Engineer: The target is the tetrapyrrole biosynthesis glutamyl-tRNA reductase dimerisation domain-containing protein, from the TACK group of archaea.

Target sequence: MLIIQCISVQQTLLKEIEESRTWIDREKEETTYKRDLQKRIELINWVLENMKNPDIQPCPLIESKMNEIIDKINQTDSILKADKLHSELRILDWILYQVCINEK

Starting antibody Fv, heavy-chain then light-chain variable domain, each numbered sequentially: VH: EVKLVESGGGLVKPGGSLKLSCAASGFTFKKWAMSWVRQTPEKRLEWVVSINTNSSAKYLDSVKGRFTVSRDNARNILYLQMTSLRSEDTAMYFCARLVINGNGKIIAMDVWGAGTSVTVSS VL: DVLMTQTPLSLPVSLGDQASISCRSSQTLQDSKGNNYLDWFLQKPGQSPKLLIYKASTRDSGVPDRFSGSGSGTDFTLKISRVEAEDLGVYYCFQSLSDPPTFGGGTKLEIK

Predicted complex (target, then binder):
Amino acid sequence: MLIIQCISVQQTLLKEIEESRTWIDREKEETTYKRDLQKRIELINWVLENMKNPDIQPCPLIESKMNEIIDKINQTDSILKADKLHSELRILDWILYQVCINEK
Amino acid sequence: EVKLVESGGGLVKPGGSLKLSCAASGFTFKKWAMSWVRQTPEKRLEWVVSINTNSSAKYLDSVKGRFTVSRDNARNILYLQMTSLRSEDTAMYFCARLVINGNGKIIAMDVWGAGTSVTVSS
Amino acid sequence: DVLMTQTPLSLPVSLGDQASISCRSSQTLQDSKGNNYLDWFLQKPGQSPKLLIYKASTRDSGVPDRFSGSGSGTDFTLKISRVEAEDLGVYYCFQSLSDPPTFGGGTKLEIK
Repeated sequence: MLIIQCISVQQTLLKEIEESRTWIDREKEETTYKRDLQKRIELINWVLENMKNPDIQPCPLIESKMNEIIDKINQTDSILKADKLHSELRILDWILYQVCINEK
Repeated sequence: EVKLVESGGGLVKPGGSLKLSCAASGFTFKKWAMSWVRQTPEKRLEWVVSINTNSSAKYLDSVKGRFTVSRDNARNILYLQMTSLRSEDTAMYFCARLVINGNGKIIAMDVWGAGTSVTVSS
Repeated sequence: DVLMTQTPLSLPVSLGDQASISCRSSQTLQDSKGNNYLDWFLQKPGQSPKLLIYKASTRDSGVPDRFSGSGSGTDFTLKISRVEAEDLGVYYCFQSLSDPPTFGGGTKLEIK
């Protein structure tokens, strides 16, 4: 049961990486959109790597990372930094929804 | 599939009260700042109130003391309690998810609901 | 309060035309680091506003590249390179540097 759910979630995350790479290849310029796609791949890979360790609980891990990002948002007056941090928050929110659907 | 759904609008007499709700789904509501924005019958848009994740709030001056924003993070609901309503408060009321900086300045309103209509009329 | 003036109020176009919408503010919308607190929204008939552009020139995710924002300080422009039917509606600019945040009065993009 958990193994089947992990495989399904892993496949969903890997598919998102491949789609993101496709869009990055189409984006010729260094844009906010391209930056966000690159961060998406980075964060999905971070989650996938941590999911290899059975001692790590992925939902609390992702939530803790989101709380760190919220703290950084609350500490910055920089529009560029806040925008970047919210992009990361949106990505983690999506990952949390995929990984933790059964808790919701 | 991030969604915001407003409800609770209606017809009310001047001086009356109404409580609006905004149900959020598809994102971790408690980690996001939110706003209410209204659109008058003349189609003018007006920011009304913002509420941060710690429930601190900023209000448009004309609604201070009459409107109270609140959030129920357990149920993923944003509220707007309106009292002492005036004809000028007649509008479509939208809730919106915010991108903000640490000073509470709005960078973007990236998700909007469909709105709920409030009519204040004798 | 910061006054946001949009011109024109109504912009009739033919499909495939370029369209240009202006937004002018009564105070600078640029902070000391050069960032512009200016957003553009489109409200299609019967819908709520949808974010198109924020920080004057950054397209929101999923917004087609025929939309572009430019300008700084007090003068900002939204351009649509080839108008499509789904682009019709009312465009609003919005400032958030000075409290209260304020919207422009809107520009209606409509077919001739």

Every structure and outcome discussed here is a model's computed view of the interface; none of it is a laboratory measurement.

The starting design is the first reference. The first edit is heavy-chain T28→N, in CDR-H1. T28 hydrogen-bonds to the target's helical D93 through both its backbone and its side chain. Asparagine is also small and polar, so does it serve as well?

Analyst: The predicted effect is strongly negative, and the reference stays as it is. The model no longer settles on a trustworthy placement for the variant, so there are no new contacts to read. Asparagine can hydrogen-bond too, so the chemistry alone doesn't explain the size of the loss. The cause remains open.

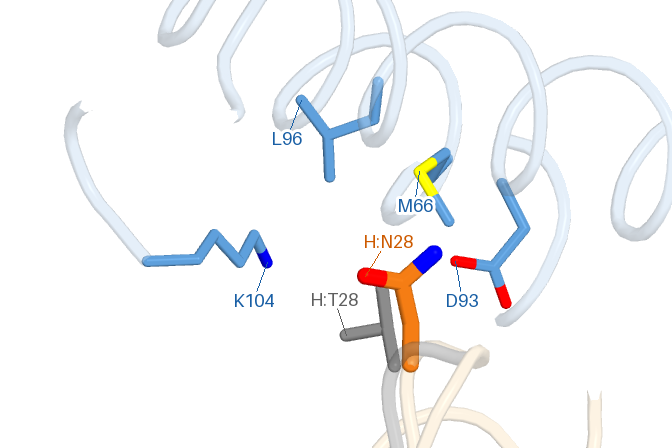
Heavy-chain T28→N laid onto the earlier design's pose, with the old side chain in gray, the new one in orange and the target's M66, D93, L96 and K104 in blue. These views use one predicted model apiece and draw its polar contacts as dashes; some don't hold up in repeat predictions, and the text doesn't count them.

Engineer: Now a light-chain edit, N35→E in CDR-L1. In the reference, N35 rests against the target's I79, at the start of a helix just after the loop that holds D77 and S78. What does a longer, negatively charged side chain do there?

Analyst: Here the predicted effect is positive, so E35 is carried forward in the reference. It keeps the contact with the target's I79 and adds side-chain hydrogen bonds to S78 and to the backbone of I79. A likely reason is reach: glutamate is longer than asparagine and can meet polar groups in the loop while still lying against I79.

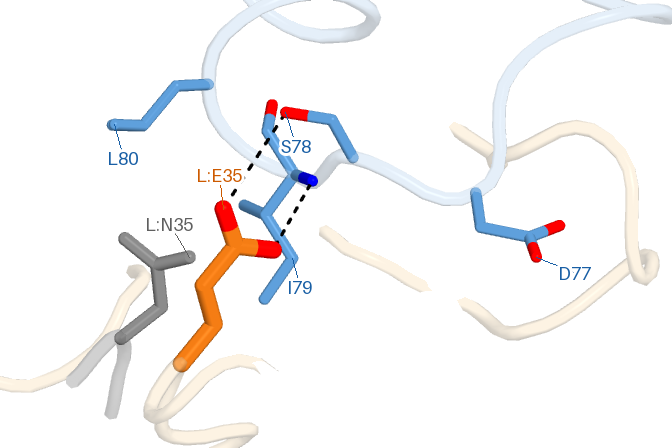
Light-chain N35→E beside the target's D77, S78, I79 and L80.

Engineer: Next is heavy-chain W32→Q, in CDR-H1. W32 lies against the target's H86, L89 and R90 and hydrogen-bonds to D93. Glutamine keeps some hydrogen-bonding ability but gives up the aromatic ring. Is that enough?

Analyst: It isn't, by this prediction: the effect is strongly negative, and W32 stays. The model again fails to place the variant with any confidence, so its contacts can't be compared. The probable reason is the loss of a large aromatic surface, which a smaller, polar side chain can't replace against H86, L89 and R90.

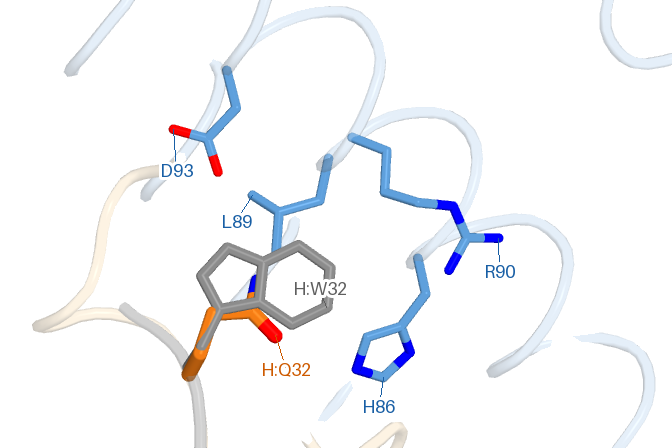
Heavy-chain W32→Q laid onto the earlier design's pose, near the target's H86, L89, R90 and D93.

Engineer: One position earlier in the same loop is heavy-chain K31→F. K31 lies along the target's M66 and I70 and hydrogen-bonds to N67, all on a helix. Phenylalanine gives up both the charge and that hydrogen bond. How does the variant fare?

Analyst: The variant improves on the reference, with a positive predicted effect, and F31 is carried forward. The ring sits against the target's E63, M66 and I70, while the hydrogen bond to N67 is gone. M66 and I70 are both hydrophobic, so a greasy aromatic side chain probably suits them better than a charged lysine.

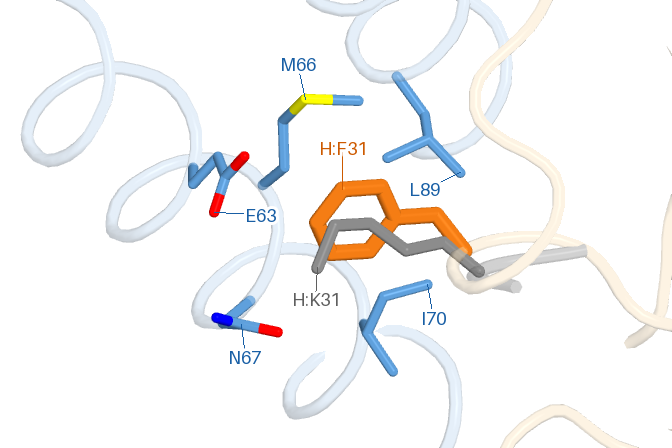
Heavy-chain K31→F over the target's E63, M66, N67, I70 and L89.

Engineer: This variant combines several edits: heavy-chain F29→L/I100→V/D110→E with light-chain L29→V. Neither residue 29 has a steady contact with the target. I100, in CDR-H3, lies loosely near the target's I73, A82 and H86, and D110, also in CDR-H3, forms a salt bridge with R90. What does the set do together?

Analyst: As a set, the predicted effect is positive, and all four edits enter the reference. V100 now hydrogen-bonds to the target's H86 through its backbone, and E110 keeps the salt bridge with R90. Both residues 29 still lack steady contact. Elsewhere, heavy-chain T53 in CDR-H2 gains a contact with I70, while heavy-chain N101 loses its side-chain hydrogen bond to the backbone of D77 and light-chain E35 loses its contact with L80. The edits aren't tested singly, so the gain can't be assigned to any one of them.

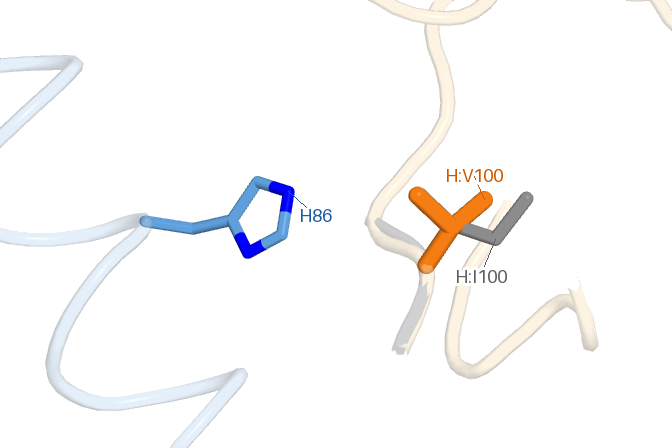
Heavy-chain I100→V, one edit of the combined variant, beside the target's H86.

Engineer: Heavy-chain I107, in CDR-H3, sits against the target's I79. The edit is I107→W. Does a much larger hydrophobic side chain cover more of that patch to good effect?

Analyst: It covers more, yet the predicted effect is negative, and I107 remains. W107 reaches the target's I79, A82 and D83. Meanwhile light-chain Y54 loses its hydrogen bond and its contact with D83, and the backbone hydrogen bond from heavy-chain G26 to Y97 disappears. The indole is probably too bulky here, taking space near D83 at the expense of Y54.

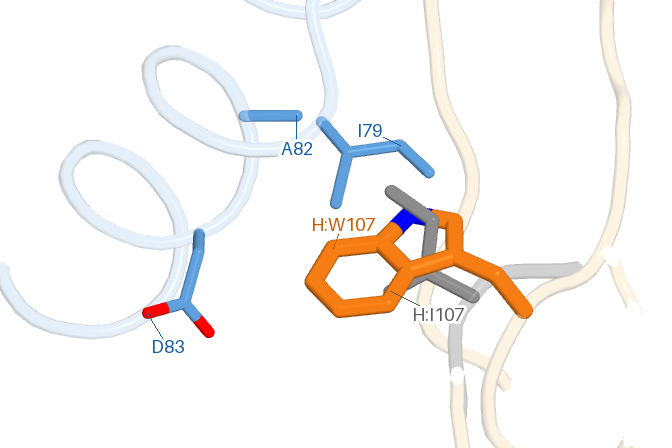
Heavy-chain I107→W against the target's I79, A82 and D83.

Engineer: The same position again, in the other direction: heavy-chain I107→G. The reference isoleucine still rests on the target's I79. What happens with no side chain there?

Analyst: The predicted effect is strongly negative, so the reference keeps I107. G107 has no steady contact with the target. Heavy-chain V100 picks up a contact with I73, but the backbone hydrogen bonds from G26 to Y97 and from G102 to I73 are lost, as is N101's contact with D77. The likeliest reason is that glycine leaves the hydrophobic I79 uncovered.

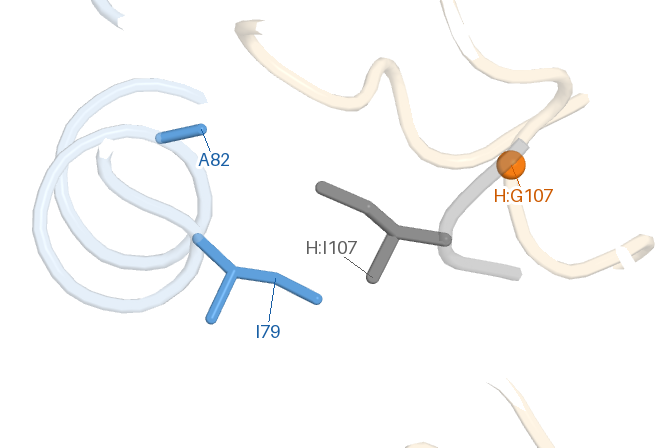
Heavy-chain I107→G near the target's I79 and A82.

Engineer: Heavy-chain N101→H is also in CDR-H3. N101 touches the target's D77, in the loop between two helices. Does a larger ring that can still hydrogen-bond help?

Analyst: The predicted effect is neutral, and N101 stays in the reference. H101 does make more of the loop: its side chain hydrogen-bonds to the backbone of the target's T76 and lies against T76, D77 and I79. The hydrogen bond from heavy-chain G26 to Y97 is lost, which may offset some of that, but the contacts don't settle the matter.

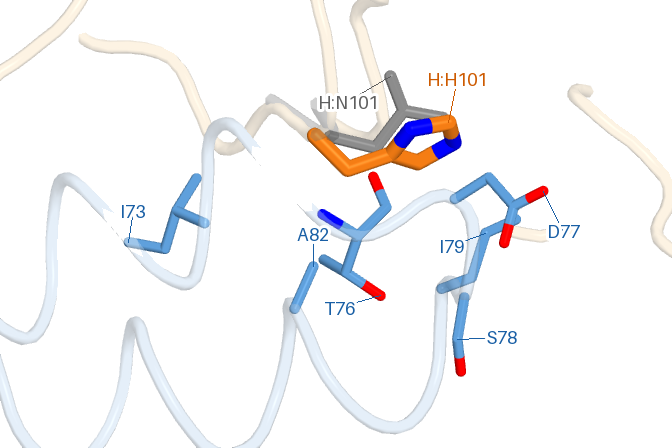
Heavy-chain N101→H among the target's I73, T76, D77, S78, I79 and A82.

Engineer: Heavy-chain L98→V trims a CDR-H3 side chain that only grazes the target's H86. Does the smaller residue matter?

Analyst: Hardly at all: the predicted effect is neutral, and L98 is kept. V98 grazes H86 just as lightly. Some contacts shift elsewhere, with heavy-chain N101 hydrogen-bonding to the backbone of D77, and light-chain E35 touching S78 and hydrogen-bonding to the backbone of L80. The edit is probably neutral because the side chain has so little contact to lose.

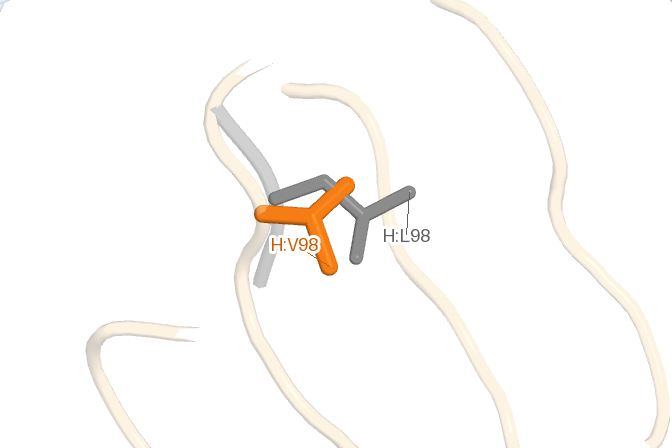
Heavy-chain L98→V, with no target residue close enough to be drawn.

Engineer: In CDR-H1, heavy-chain K30 forms a salt bridge with the target's E63. The edit is K30→R, one positive charge for another. Does arginine do any better?

Analyst: No difference stands out; the predicted effect is neutral, and the reference keeps K30. R30 forms the same salt bridge with E63. The preserved charge is the simplest explanation for the unchanged outcome.

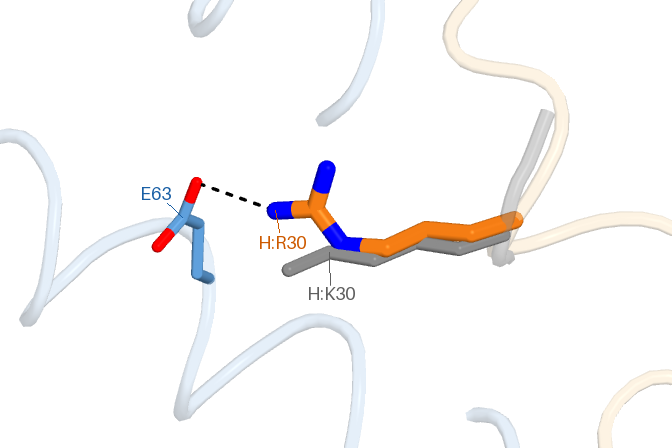
Heavy-chain K30→R facing the target's E63.

Engineer: Then heavy-chain F27→L, near the start of CDR-H1. F27 hydrogen-bonds to the target's Y97 through its backbone. What follows when the aromatic ring becomes a smaller hydrophobic side chain?

Analyst: The variant comes out level with the reference, a neutral predicted effect, and F27 stays. L27 keeps only slight contact with the target's D93 and Y97, and the backbone hydrogen bond is no longer seen. Leucine is still hydrophobic, which may be what this position mainly needs.

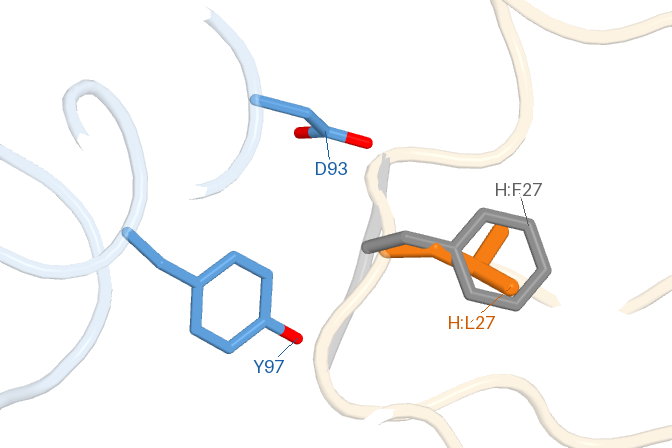
Heavy-chain F27→L near the target's D93 and Y97.

Engineer: Back to the light chain, with N36→D in CDR-L1. N36 makes only marginal contact with the target's I79. Does adding a negative charge change anything?

Analyst: The predicted effect is neutral, and N36 remains. D36 has the same marginal contact with I79. Light-chain E35 also touches S78, while heavy-chain E110 comes close to the target's D83, an unfavorable pairing of like charges. The position probably tolerates the edit because it sits at the edge of the contact.

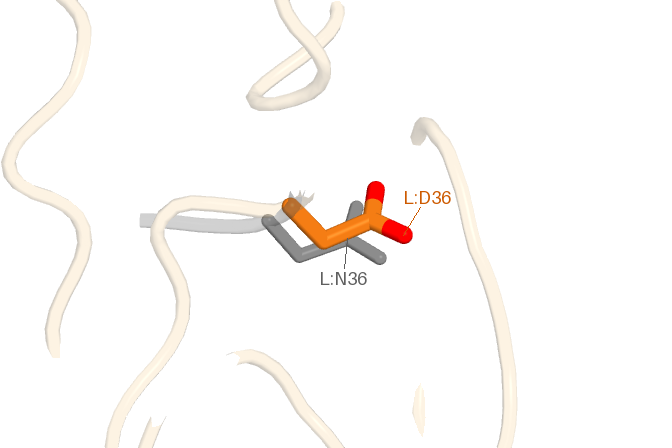
Light-chain N36→D, with no target residue close enough to be drawn.

Engineer: Its neighbor, light-chain Y37, lies against the target's I79. The edit Y37→R swaps an aromatic ring for a long, charged chain. Is the ring needed?

Analyst: It doesn't appear to be. The predicted effect is neutral, although Y37 stays in the reference. R37 still lies against I79, and heavy-chain N101 regains a side-chain hydrogen bond to the backbone of D77. Arginine's long carbon chain can plausibly cover I79 much as the ring does.

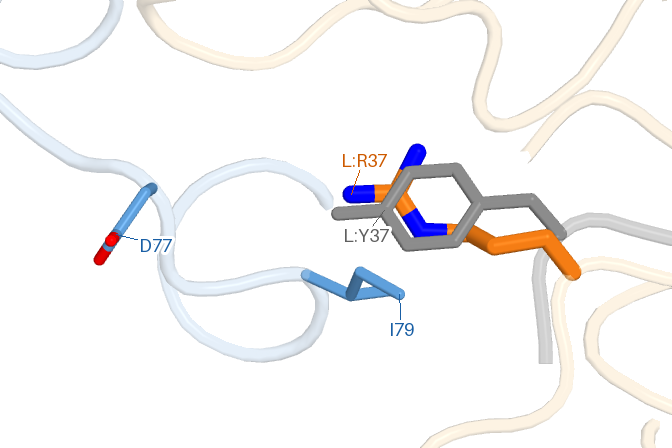
Light-chain Y37→R beside the target's D77 and I79.

Engineer: Heavy-chain G26→R puts a large, positive side chain where there is none. G26 hydrogen-bonds to the target's Y97 through its backbone, at the start of CDR-H1. Is there room for it?

Analyst: There seems to be, though with no advantage: the predicted effect is neutral, and G26 stays. R26 lies against Y97 in place of the backbone hydrogen bond. Heavy-chain R97 also no longer sits close to the target's like-charged R90. One contact with Y97 replaces another, which may be why the outcome holds level.

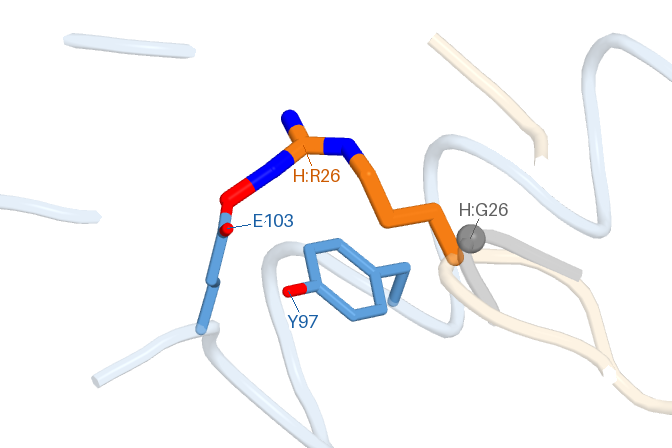
Heavy-chain G26→R near the target's Y97 and E103.

Engineer: Position 27 of the heavy chain comes up again, this time as F27→R. The reference residue hydrogen-bonds to the target's Y97 through its backbone. With E63 on the target surface, can a positive charge find a partner?

Analyst: It finds one, but the predicted effect is negative, and F27 is retained. R27 forms a salt bridge with the target's E63 and touches L96, and heavy-chain R97 pairs with D93. In exchange, the D93 hydrogen bonds from T28's backbone and from W32 are lost, along with the one from G26 to Y97. The new charge pairs probably don't repay that disruption around D93.

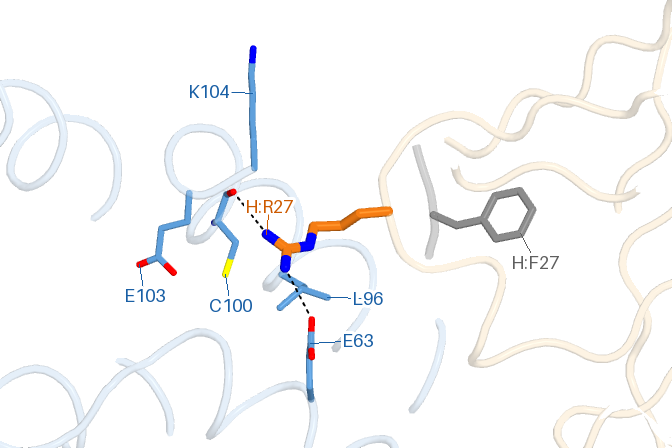
Heavy-chain F27→R, with the old binder laid onto the new pose, near the target's E63, L96, C100, E103 and K104.

Engineer: Heavy-chain L98→M revisits the CDR-H3 residue that only skims the target's H86. Does a longer, more flexible hydrophobic side chain gain a hold?

Analyst: It gains none. The predicted effect is neutral, M98 skims H86 as before, and L98 stays. As with valine, the limited contact is the likely reason that the choice of side chain matters little.

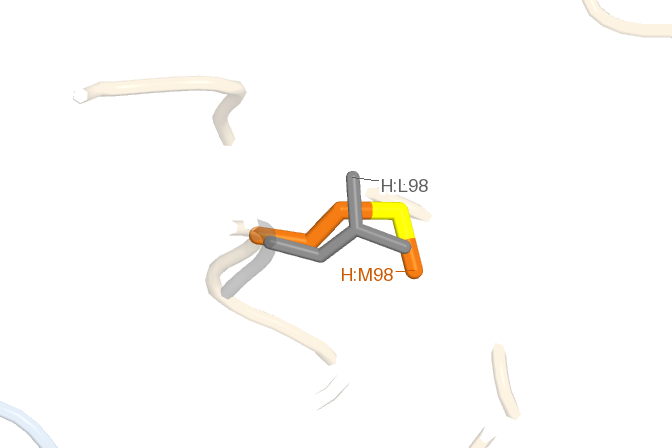
Heavy-chain L98→M, with no target residue close enough to be drawn.

Engineer: And light-chain N36→Q, which lengthens the side chain without adding charge? N36 still has only its marginal contact with the target's I79.

Analyst: Again the predicted effect is neutral, and N36 is kept. Q36 has the same slight contact with I79. Neither added length nor, in the aspartate variant, added charge makes this edge position count for more.

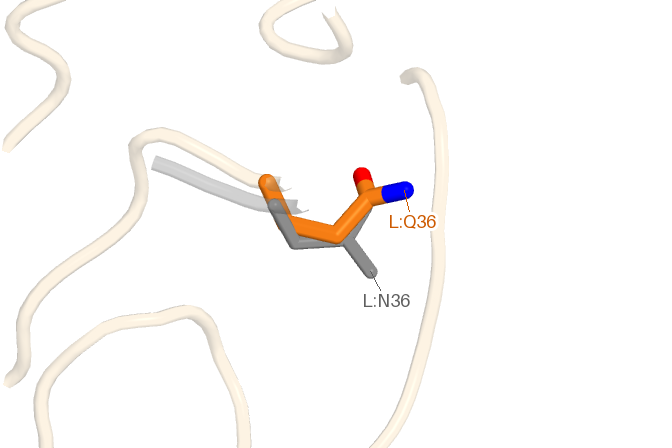
Light-chain N36→Q, with no target residue close enough to be drawn.

Engineer: Which design stands as the overall best, and what does it carry?

Analyst: It is the reference set by the combined variant. It carries heavy-chain K31→F/F29→L/I100→V/D110→E and light-chain N35→E/L29→V. Against the starting design, the predicted effect is strongly positive, and the model is confident in the interface.

Final design, heavy-chain then light-chain: VH: EVKLVESGGGLVKPGGSLKLSCAASGFTLKFWAMSWVRQTPEKRLEWVVSINTNSSAKYLDSVKGRFTVSRDNARNILYLQMTSLRSEDTAMYFCARLVVNGNGKIIAMEVWGAGTSVTVSS VL: DVLMTQTPLSLPVSLGDQASISCRSSQTVQDSKGENYLDWFLQKPGQSPKLLIYKASTRDSGVPDRFSGSGSGTDFTLKISRVEAEDLGVYYCFQSLSDPPTFGGGTKLEIK

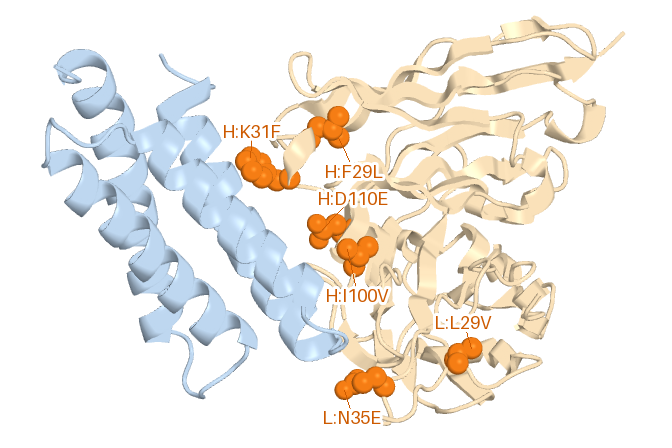
The whole final complex, with the target in pale blue, the binder in pale orange and the side chains that differ from the start as orange spheres.

Engineer: What does this target want from a binder?

Analyst: The predictions favor a heavy-chain CDR-H1 that grips the target's helices with a mix of side chains. At 32, they favor a large aromatic such as tryptophan against H86, L89 and R90, and glutamine is one to avoid. At 31, phenylalanine suits M66 and I70 better than lysine does. At 28, threonine beside D93 is favored over asparagine, for reasons the contacts leave unclear. At 27, a hydrophobic residue is the safer choice: leucine matches phenylalanine, while arginine does worse despite pairing with E63. At 30, either lysine or arginine can meet E63.

In CDR-H3, position 107 wants a mid-sized hydrophobic side chain over I79. Isoleucine does better than tryptophan, and far better than glycine. Glutamate at 110 keeps a salt bridge with R90, but its own contribution, like that of valine at 100, is unresolved because those edits arrive together.

On the light chain, glutamate at 35 is favored over asparagine near S78 and I79. Its hydrogen bonds there vary between models, and the final one shows only the contact with I79, so the reason is less certain than the outcome. K33, paired with D77, and Y54, bonded to D83, also belong to the modelled interface, though neither is varied here.

Heavy-chain 26, 98 and 101 and light-chain 36 and 37 tolerate the edits tried, so they offer freedom more than gain. The broader caution is that a new contact isn't an improvement in itself. Tryptophan at 107 and arginine at 27 both add contacts, and both are predicted to do worse as others nearby are lost.